# Designing a Minibinder for a DUF433 Protein

A tryptophan, with its broad aromatic ring, is the most distinctive residue at one site on a DUF433 domain-containing protein from Chloroflexota. Here a helical minibinder of 66 residues is altered step by step against that site. All structures and binding outcomes are computational predictions, not laboratory measurements.

Target sequence, possibly one domain of the protein: MTVAVRTTKTQHRHIVKRRAARRVIAEIKGTGIDVWAVVGYHRLGKSAEDIQTIFPHLSLAQIYDALSYYYDHPAEIDAILARQEMTAENARDLQTRVNAVLADRKRLGKSESKTRAAELRQLLNQ

Starting binder: MKELSYEEMKEILKEFEEKFPDDPEYKIIIEAMKRLIRWYKYIGKDPEFREKIQNIVNTVIEILEL

Co-folded model of the target and the binder:
């Protein structure tokens, strides 16, 4: 399979769209940075210059174009950011799970890892 | 502060999966990590999310070293 990922142009000079699995994602052309990532920092109150320190390969023109795209397409970008918030909650939950595994393995040592895995599963379900 | 690359995190997850192949709870952890590591590629400069993923992977490294 050698088909390259295709992008389509938008009305914003620096912004193109690509297909990512089941979604179409707006990105800053040639940079590897998606519009929603820039908007995320913008919504936290970061200036374009602050955002440039976070993404040092972006020009101010590219950053402002991504923000302009956002204000033309707020529902699209807000939906992606809402999904990112749920992913952060999933990361917190996953940290809790791996912490429990580490603690249980330290308590039980290395003997009979098969049996200990079964005991760990029981502890995590409580 | 040692930051793991996307490719390094994938290798650590593969090692974790190989070491614990048949435990249903570990499979849940593995699938959740696959999802989050994929998103790390898109969010690479988000400090809060980056830190959370790095912490999870460092915890898995500790598990593997036991």
């Amino acid at each position: 399979m050698t088909v390259a990922v295709r992008t389509t142009k938008t009305q914003h000079r620096h912004i193109v769209k690509r297909r990512a699995a089941r979604r179409v994602i707006a990105e800053i052309k040639g940079t590897g940075i998606d519009v929603w990532a820039v908007v995320g920092y913008h919504r936290l109150g970061k200036s374009a210059e602050d955002i440039q320190t976070i993404f040092p390969h972006l020009s101010l023109a590219q950053i402002y174009d991504a923000l302009s795209y956002y204000y033309d397409h707020p529902a699209e970008i807000d939906a992606i950011l809402a999904r990112q918030e749920m992913t952060a909650e999933n990361a917190r939950d996953l940290q809790t799970r791996v912490n429990a595994v580490l603690a249980d393995r330290k308590r039980l040592g290395k003997s009979e890892s098969k049996t200990r895995a079964a005991e760990l599963r029981q502890l995590l379900n409580q | 502060m040692k930051e793991l690359s996307y490719e390094e995190m994938k290798e650590i997850l593969k090692e974790f999966e190989e070491k614990f192949p048949d435990d249903p709870e570990y499979k849940i952890i593995i699938e959740a990590m696959k999802r989050l590591i994929r998103w790390y590629k898109y969010i690479g400069k988000d400090p809060e999310f980056r830190e959370k993923i790095q912490n999870i992977v460092n915890t898995v490294i500790e598990i593997l070293e036991l």

Each design is compared with the parent sequence, the best found up to that point. Changes are always in the binder, and the residues they contact belong to the target.

## Design 1: K45Y

Binder Lys45 lies in the loop between helices 2 and 3, against target Ile54. With tyrosine here, the design ranks about the same, and the parent sequence stays. The binder shifts and the new ring meets target Trp36, apparently trading one contact for another of similar value.

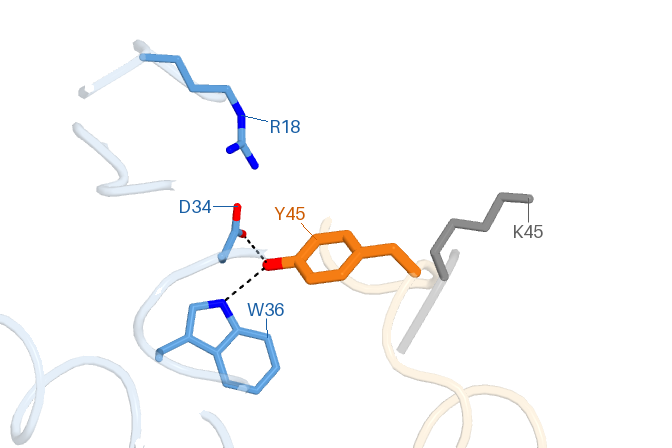
K45Y near target Arg18, Asp34 and Trp36, with the old binder overlaid on the new pose, the old side chain gray, the new one orange and target residues blue. Throughout, dashed lines are the polar contacts of just the one model drawn; only those that persist from model to model count as bonds in the text.

## Design 2: Y40M

Tyr40, in binder helix 2, has no stable contact with the target. Methionine is predicted to strengthen binding, and Y40M is carried forward. Met40 makes no stable contact either, but binder Leu36 now reaches target Asn90, while binder Trp39 meets Arg83 and hydrogen-bonds to Gln84. The flexible side chain may help indirectly by letting the helix settle differently.

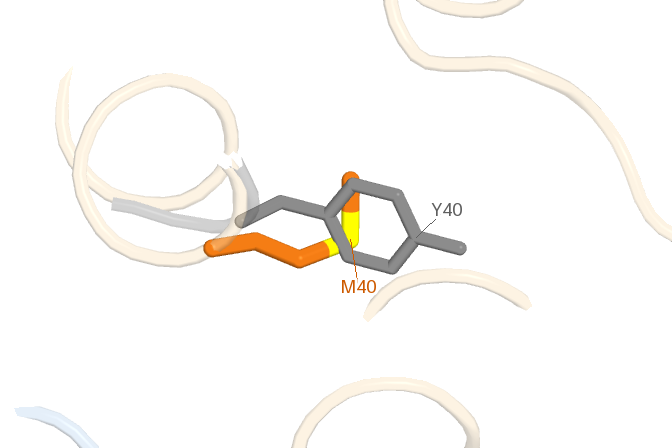
Y40M, with the old binder overlaid on the new pose and no target residue close enough to draw.

## Design 3: L4H

Leu4 sits in the binder's opening loop, without a lasting target contact. The histidine design ranks lower and is set aside. His4 also stays clear of the target, so the contacts do not explain the result.

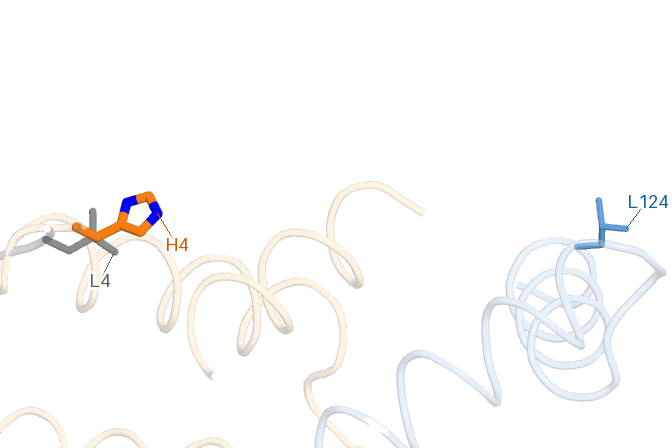
L4H, shown with target Leu124.

## Design 4: P47A, I56V and I61T

All three changes fall in binder helix 3. Pro47 touches target Phe55, and Ile61 has no regular partner. Ile56 rests on Ala91, Leu94 and Gln95, with a backbone hydrogen bond to the glutamine.

This design is predicted to bind worse and is dropped. In a shifted pose, Ala47 and Thr61 have no stable contacts, Val56 exchanges Ala91 for Val98, and binder Trp39 loses its bond to Gln84. Reduced hydrophobic bulk may be responsible, though no single change can be blamed.

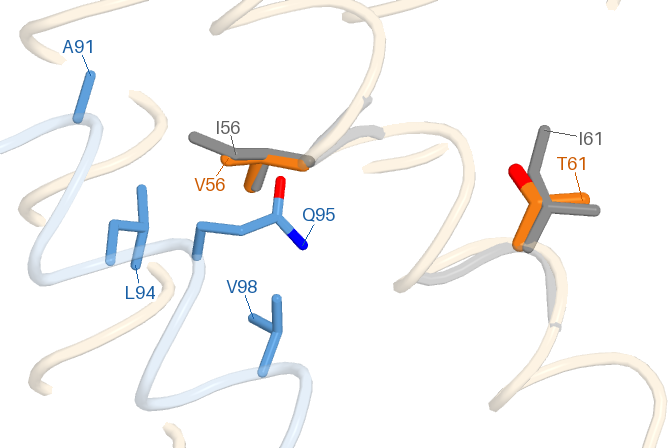
I56V and I61T with target Ala91, Leu94, Gln95 and Val98, the old binder overlaid on the new pose.

## Design 5: K2R, E25P and L66I

Binder Lys2 makes no lasting contact, Glu25 in helix 2 forms a salt bridge with target Arg97, and the terminal Leu66 lies against Arg105 and Lys106. The combination ranks worse, leaving the parent sequence in place.

Arg2 finds no partner and Ile66 keeps the leucine's contacts, but Pro25 cannot form the salt bridge. The pose moves, and binder Leu36 and Trp39 lose contacts. The missing charge is a plausible cause, although it is not tested alone.

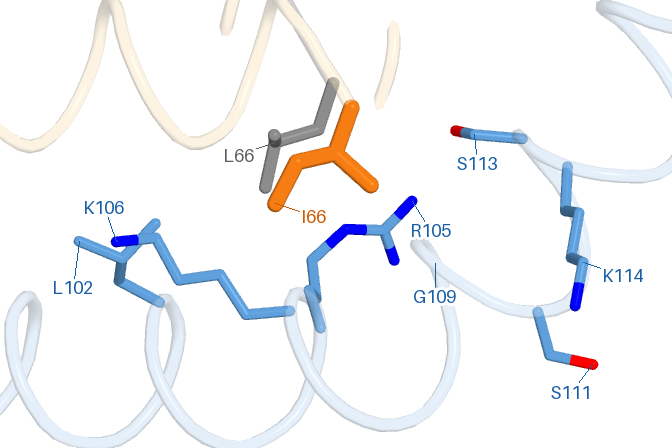
L66I near target Leu102, Arg105 and Lys106.

## Design 6: L66G

This change removes the binder side chain that lies against target Arg105 and Lys106. The design ranks far lower and is rejected, with no reliable bound arrangement predicted. Lysine and arginine have hydrocarbon stems beneath their charged tips, and covering these with leucine may secure the end of the binder.

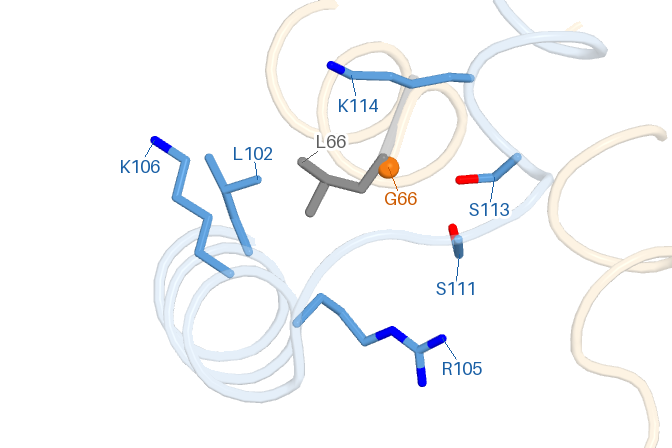
L66G near target Leu102, Arg105 and Lys106, with the variant overlaid on the parent's pose.

## Design 7: A32V, L36N and D46L

In binder helix 2, Ala32 touches target Leu94, while Leu36 covers Thr87, Asn90, Ala91 and Leu94. Loop residue Asp46 hydrogen-bonds to target Tyr41.

Predicted to bind far worse, this design is discarded, and its placement on the target is uncertain. Asparagine would put a polar amide on a largely nonpolar patch, valine could crowd Leu94, and leucine's side chain cannot replace aspartate's hydrogen bond. Any of these could contribute.

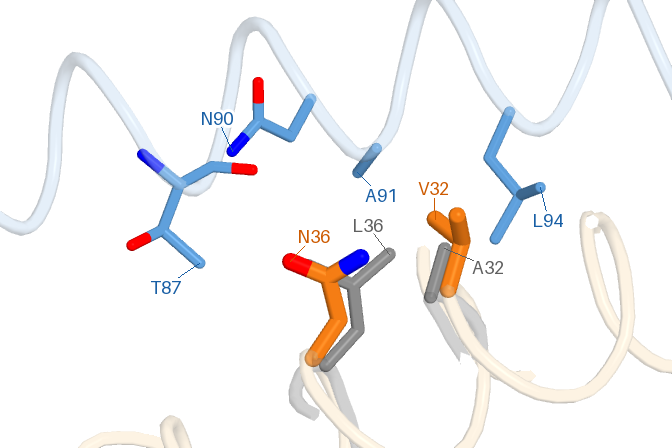
L36N and A32V near target Thr87, Asn90, Ala91 and Leu94, with the variant overlaid on the parent's pose.

## Design 8: L66A

Binder Leu66, the partner of target Arg105 and Lys106, now becomes alanine. The change is predicted to weaken binding and is not kept. The binder shifts, and Ala66 only grazes Arg105. Alanine costs less than glycine, which suggests that side-chain bulk helps hold this end in place.

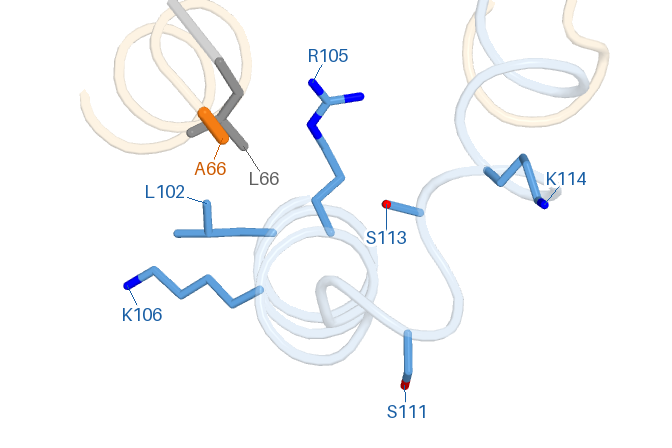
L66A near target Leu102, Arg105 and Lys106.

## Design 9: K45Y

K45Y returns, now on the Met40 parent, where binder Lys45 touches target Gly32. This time it ranks lower, and the parent sequence stands. Tyr45 merely brushes target Tyr41, and binder Trp39 loses its hydrogen bond to Gln84. The starting binder lacked that bond, which may explain why the same change cost nothing there.

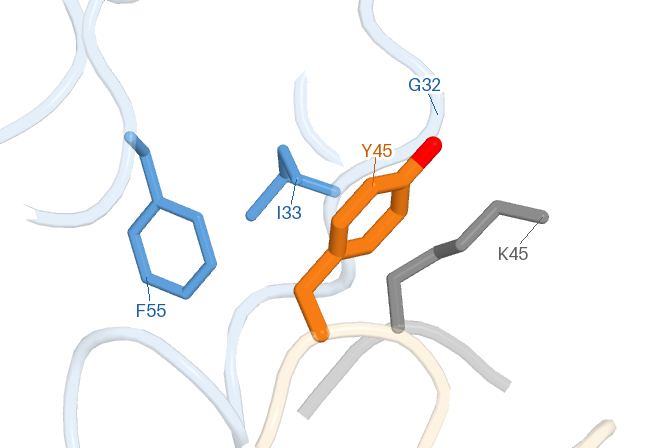
K45Y near target Gly32, Ile33 and Phe55.

## Design 10: K45N

Asparagine replaces binder Lys45, the neighbor of target Gly32. The ranking is essentially unchanged, so lysine stays. Asn45 has no stable contact, and the pose shifts. Binder Trp39 gives up Arg83 and its Gln84 bond but reaches Met86, while binder Arg35 pairs with Glu85. These gains may offset the losses.

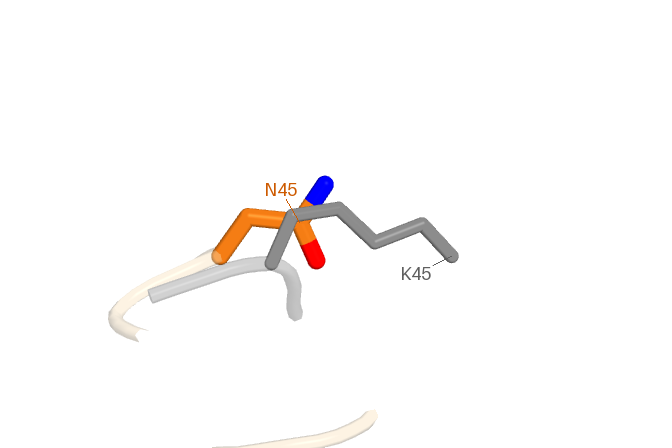
K45N, with the old binder overlaid on the new pose and no target residue close enough to draw.

## Design 11: R35Q, I43Y and F49K

In binder helix 2, Arg35 has no regular partner and Ile43 touches target Trp36. Phe49, in helix 3, lies on Thr87 and Ala88. The design ranks higher and becomes the parent sequence.

The binder takes a new pose. Gln35 hydrogen-bonds to the backbone of target Arg83 and touches Leu94. Tyr43 lies against target Tyr41 and Met86, bonding to the methionine's backbone, and Lys49 also meets Met86. Side chains that offer both nonpolar surface and a polar tip seem to suit this stretch, but the credit belongs to the group.

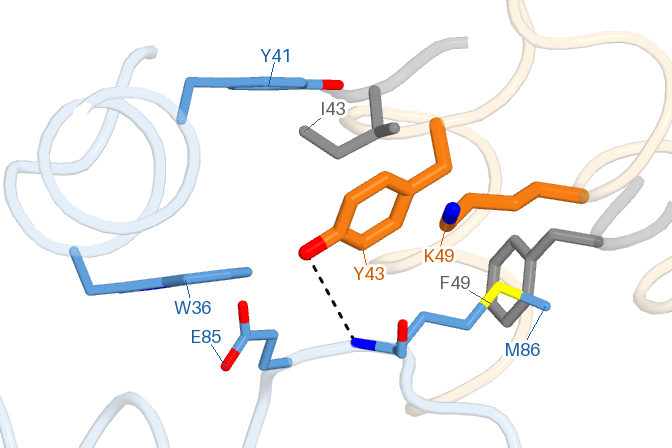
I43Y and F49K with target Trp36, Tyr41, Glu85 and Met86, the old binder overlaid on the new pose.

## Design 12: R38L

Arg38, in binder helix 2, rests on target Gln84 and hydrogen-bonds to it. With leucine, the design is predicted to bind better, and R38L joins the parent sequence. Leu38 gives up the bond but touches both Gln84 and target Trp36. Covering the tryptophan ring is probably worth more than a polar interaction that must compete with water.

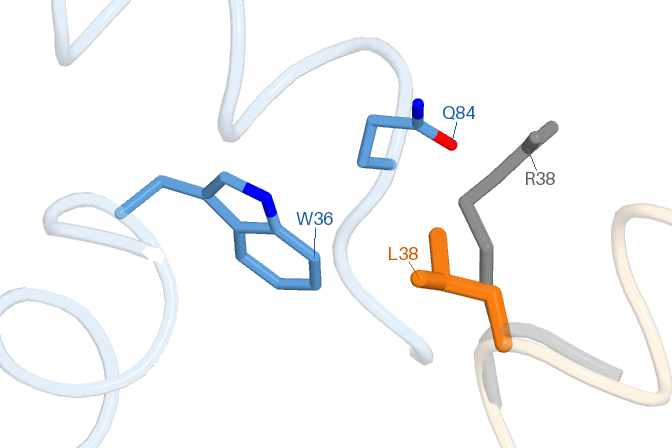
R38L beside target Trp36 and Gln84.

## Design 13: I29M, Y42D and Y43W

These changes all lie in binder helix 2. Ile29 touches target Val98 and Val101, and Tyr43 touches Tyr41 and Met86. Tyr42 nestles among Ile33, Asp34, Trp36, Ala37 and Phe55, hydrogen-bonding to Gly32, Asp34 and Tyr41.

The result ranks far worse and is abandoned. Met29 retains only Val101 and Asp42 only Trp36, although Trp43 spreads over target Gly40, Tyr41, Glu85 and Met86. Y42D is the likeliest cause, though it is not isolated: it empties an aromatic pocket and brings negative charge toward Asp34.

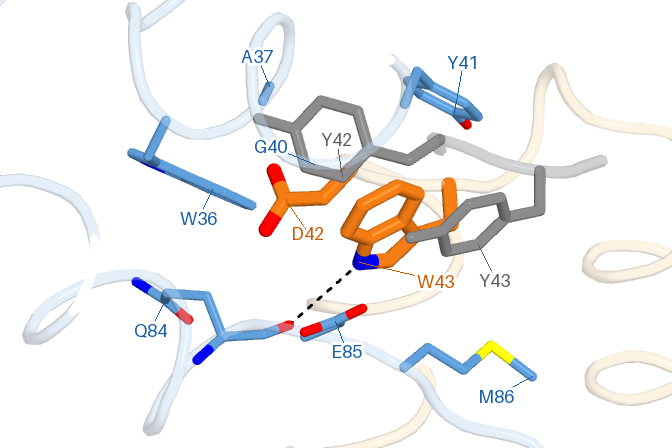
Y42D and Y43W among target Trp36, Ala37, Tyr41, Gln84 and Met86.

## Design 14: L64F

Leu64, late in binder helix 3, has no lasting target contact. Phenylalanine leaves the ranking about where it was and is not adopted. The larger ring also finds no partner, so it probably adds nothing to the interface.

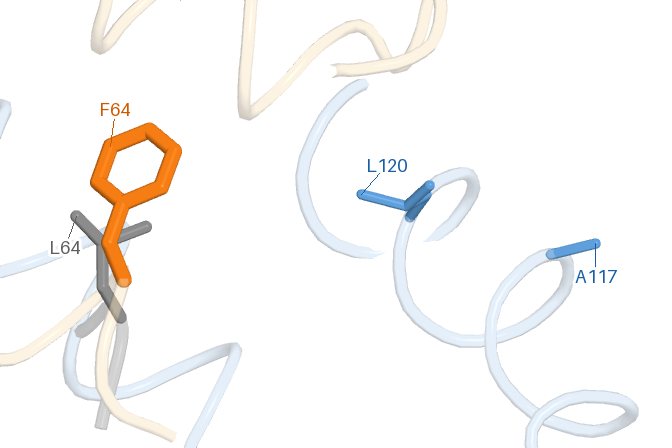
L64F, shown with target Ala117 and Leu120.

## Design 15: E25D

Binder Glu25 now forms a salt bridge with target Arg105 while lying against the like-charged Asp104. Aspartate is predicted to bind about as well, and the parent sequence is retained. Asp25 touches Val101 and Arg105 and preserves both the attraction and the repulsion, which likely explains the tie.

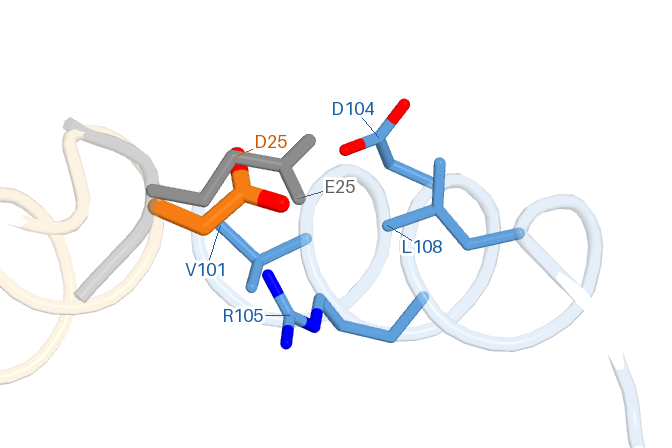
E25D near target Val101, Asp104, Arg105 and Leu108.

## Design 16: F20R, E25D and D46E

Binder loop residues Phe20 and Asp46 have no stable contacts in this parent, and Glu25 sits by target Asp104 and Arg105. The design ranks level with the parent sequence, which stays.

Asp25 keeps the salt bridge and avoids Asp104, and Glu46 hydrogen-bonds to target Tyr41. However, Arg20 approaches the positive Arg105 and Arg116, and binder Ile29 and Ala32 lose nonpolar contacts. The effects may cancel.

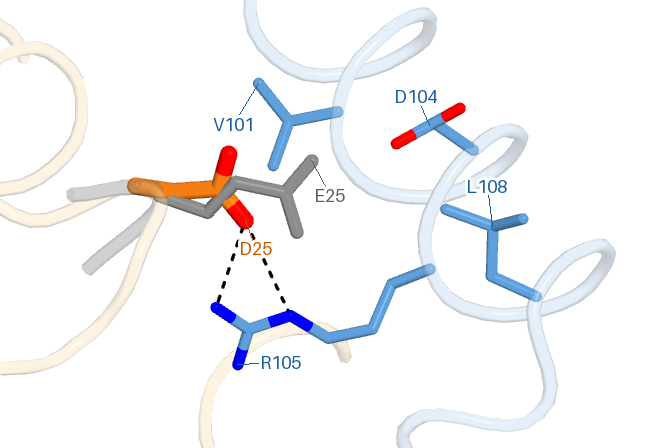
E25D in the combined design, near target Val101, Asp104, Arg105 and Leu108.

## Design 17: Y6E

Tyr6, in binder helix 1, lies away from the target. Glutamate makes no clear difference to the ranking and is not carried forward. It too lacks contacts, so the added charge presumably has little to act on.

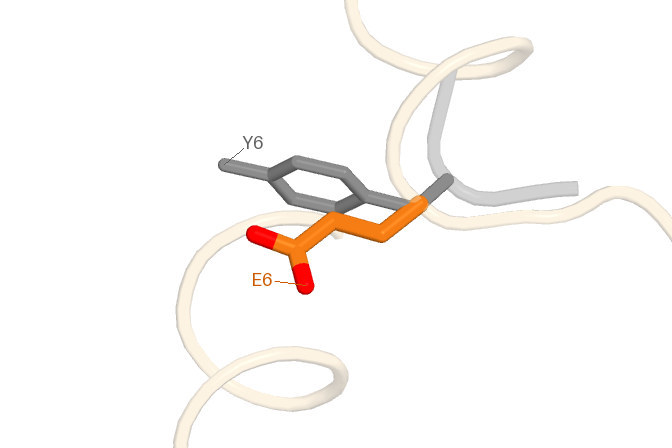
Y6E, with no target residue close enough to draw.

## Design 18: N55E

Asn55, in binder helix 3, only skims target Gln95. Predicted binding is little altered by glutamate, and the parent sequence remains. Glu55 touches Gln95 just as lightly, suggesting a peripheral position.

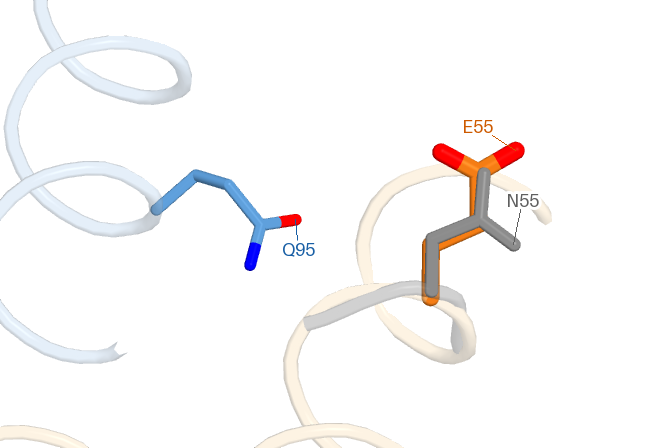
N55E beside target Gln95.

## What the target wants from a binder

Design 12 is the best overall, carrying R35Q, R38L, Y40M, I43Y and F49K. It ranks far higher than the starting binder, and its interface is predicted with confidence.

Final binder: MKELSYEEMKEILKEFEEKFPDDPEYKIIIEAMKQLILWMKYYGKDPEKREKIQNIVNTVIEILEL

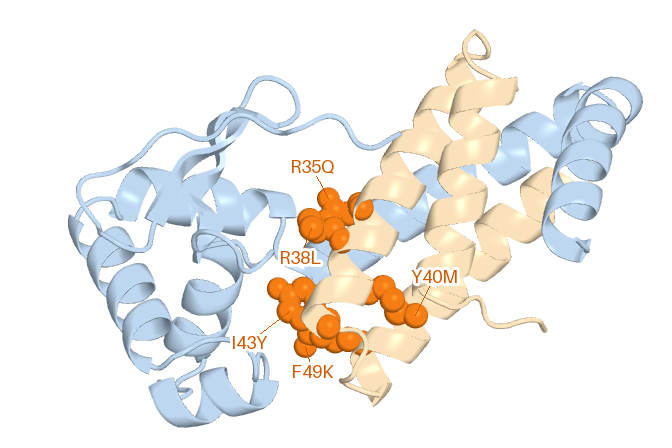
The final complex, with the target pale blue, the binder pale orange and side chains that differ from the start as orange spheres.

Around target Trp36, the predictions favor leucine at binder position 38 and a tyrosine at 42 that combines ring packing with hydrogen bonds. Target Gln84 and Met86 suit a mixed surface, supplied by binder Gln35, Trp39, Tyr43 and Lys49.

Along target Leu94, Val98, Val101 and Leu102, the favored surface is nonpolar: binder Ile28, Ile29, Ala32, Leu36, Ile56, Val60 and Ile63. At the far end, binder Leu66 covers target Arg105 and Lys106, while binder Asp23, Glu25 and Glu62 complement their charges. Either acid serves at position 25. Away from direct contact, methionine is preferred to tyrosine at 40, and leucine to histidine at 4.

The predictions argue most directly against shrinking Leu66. With less certainty, since these changes come in groups, they disfavor aspartate at 42, asparagine at 36 and proline at 25. The replacements tried at positions 6, 45, 55 and 64 offer no predicted gain.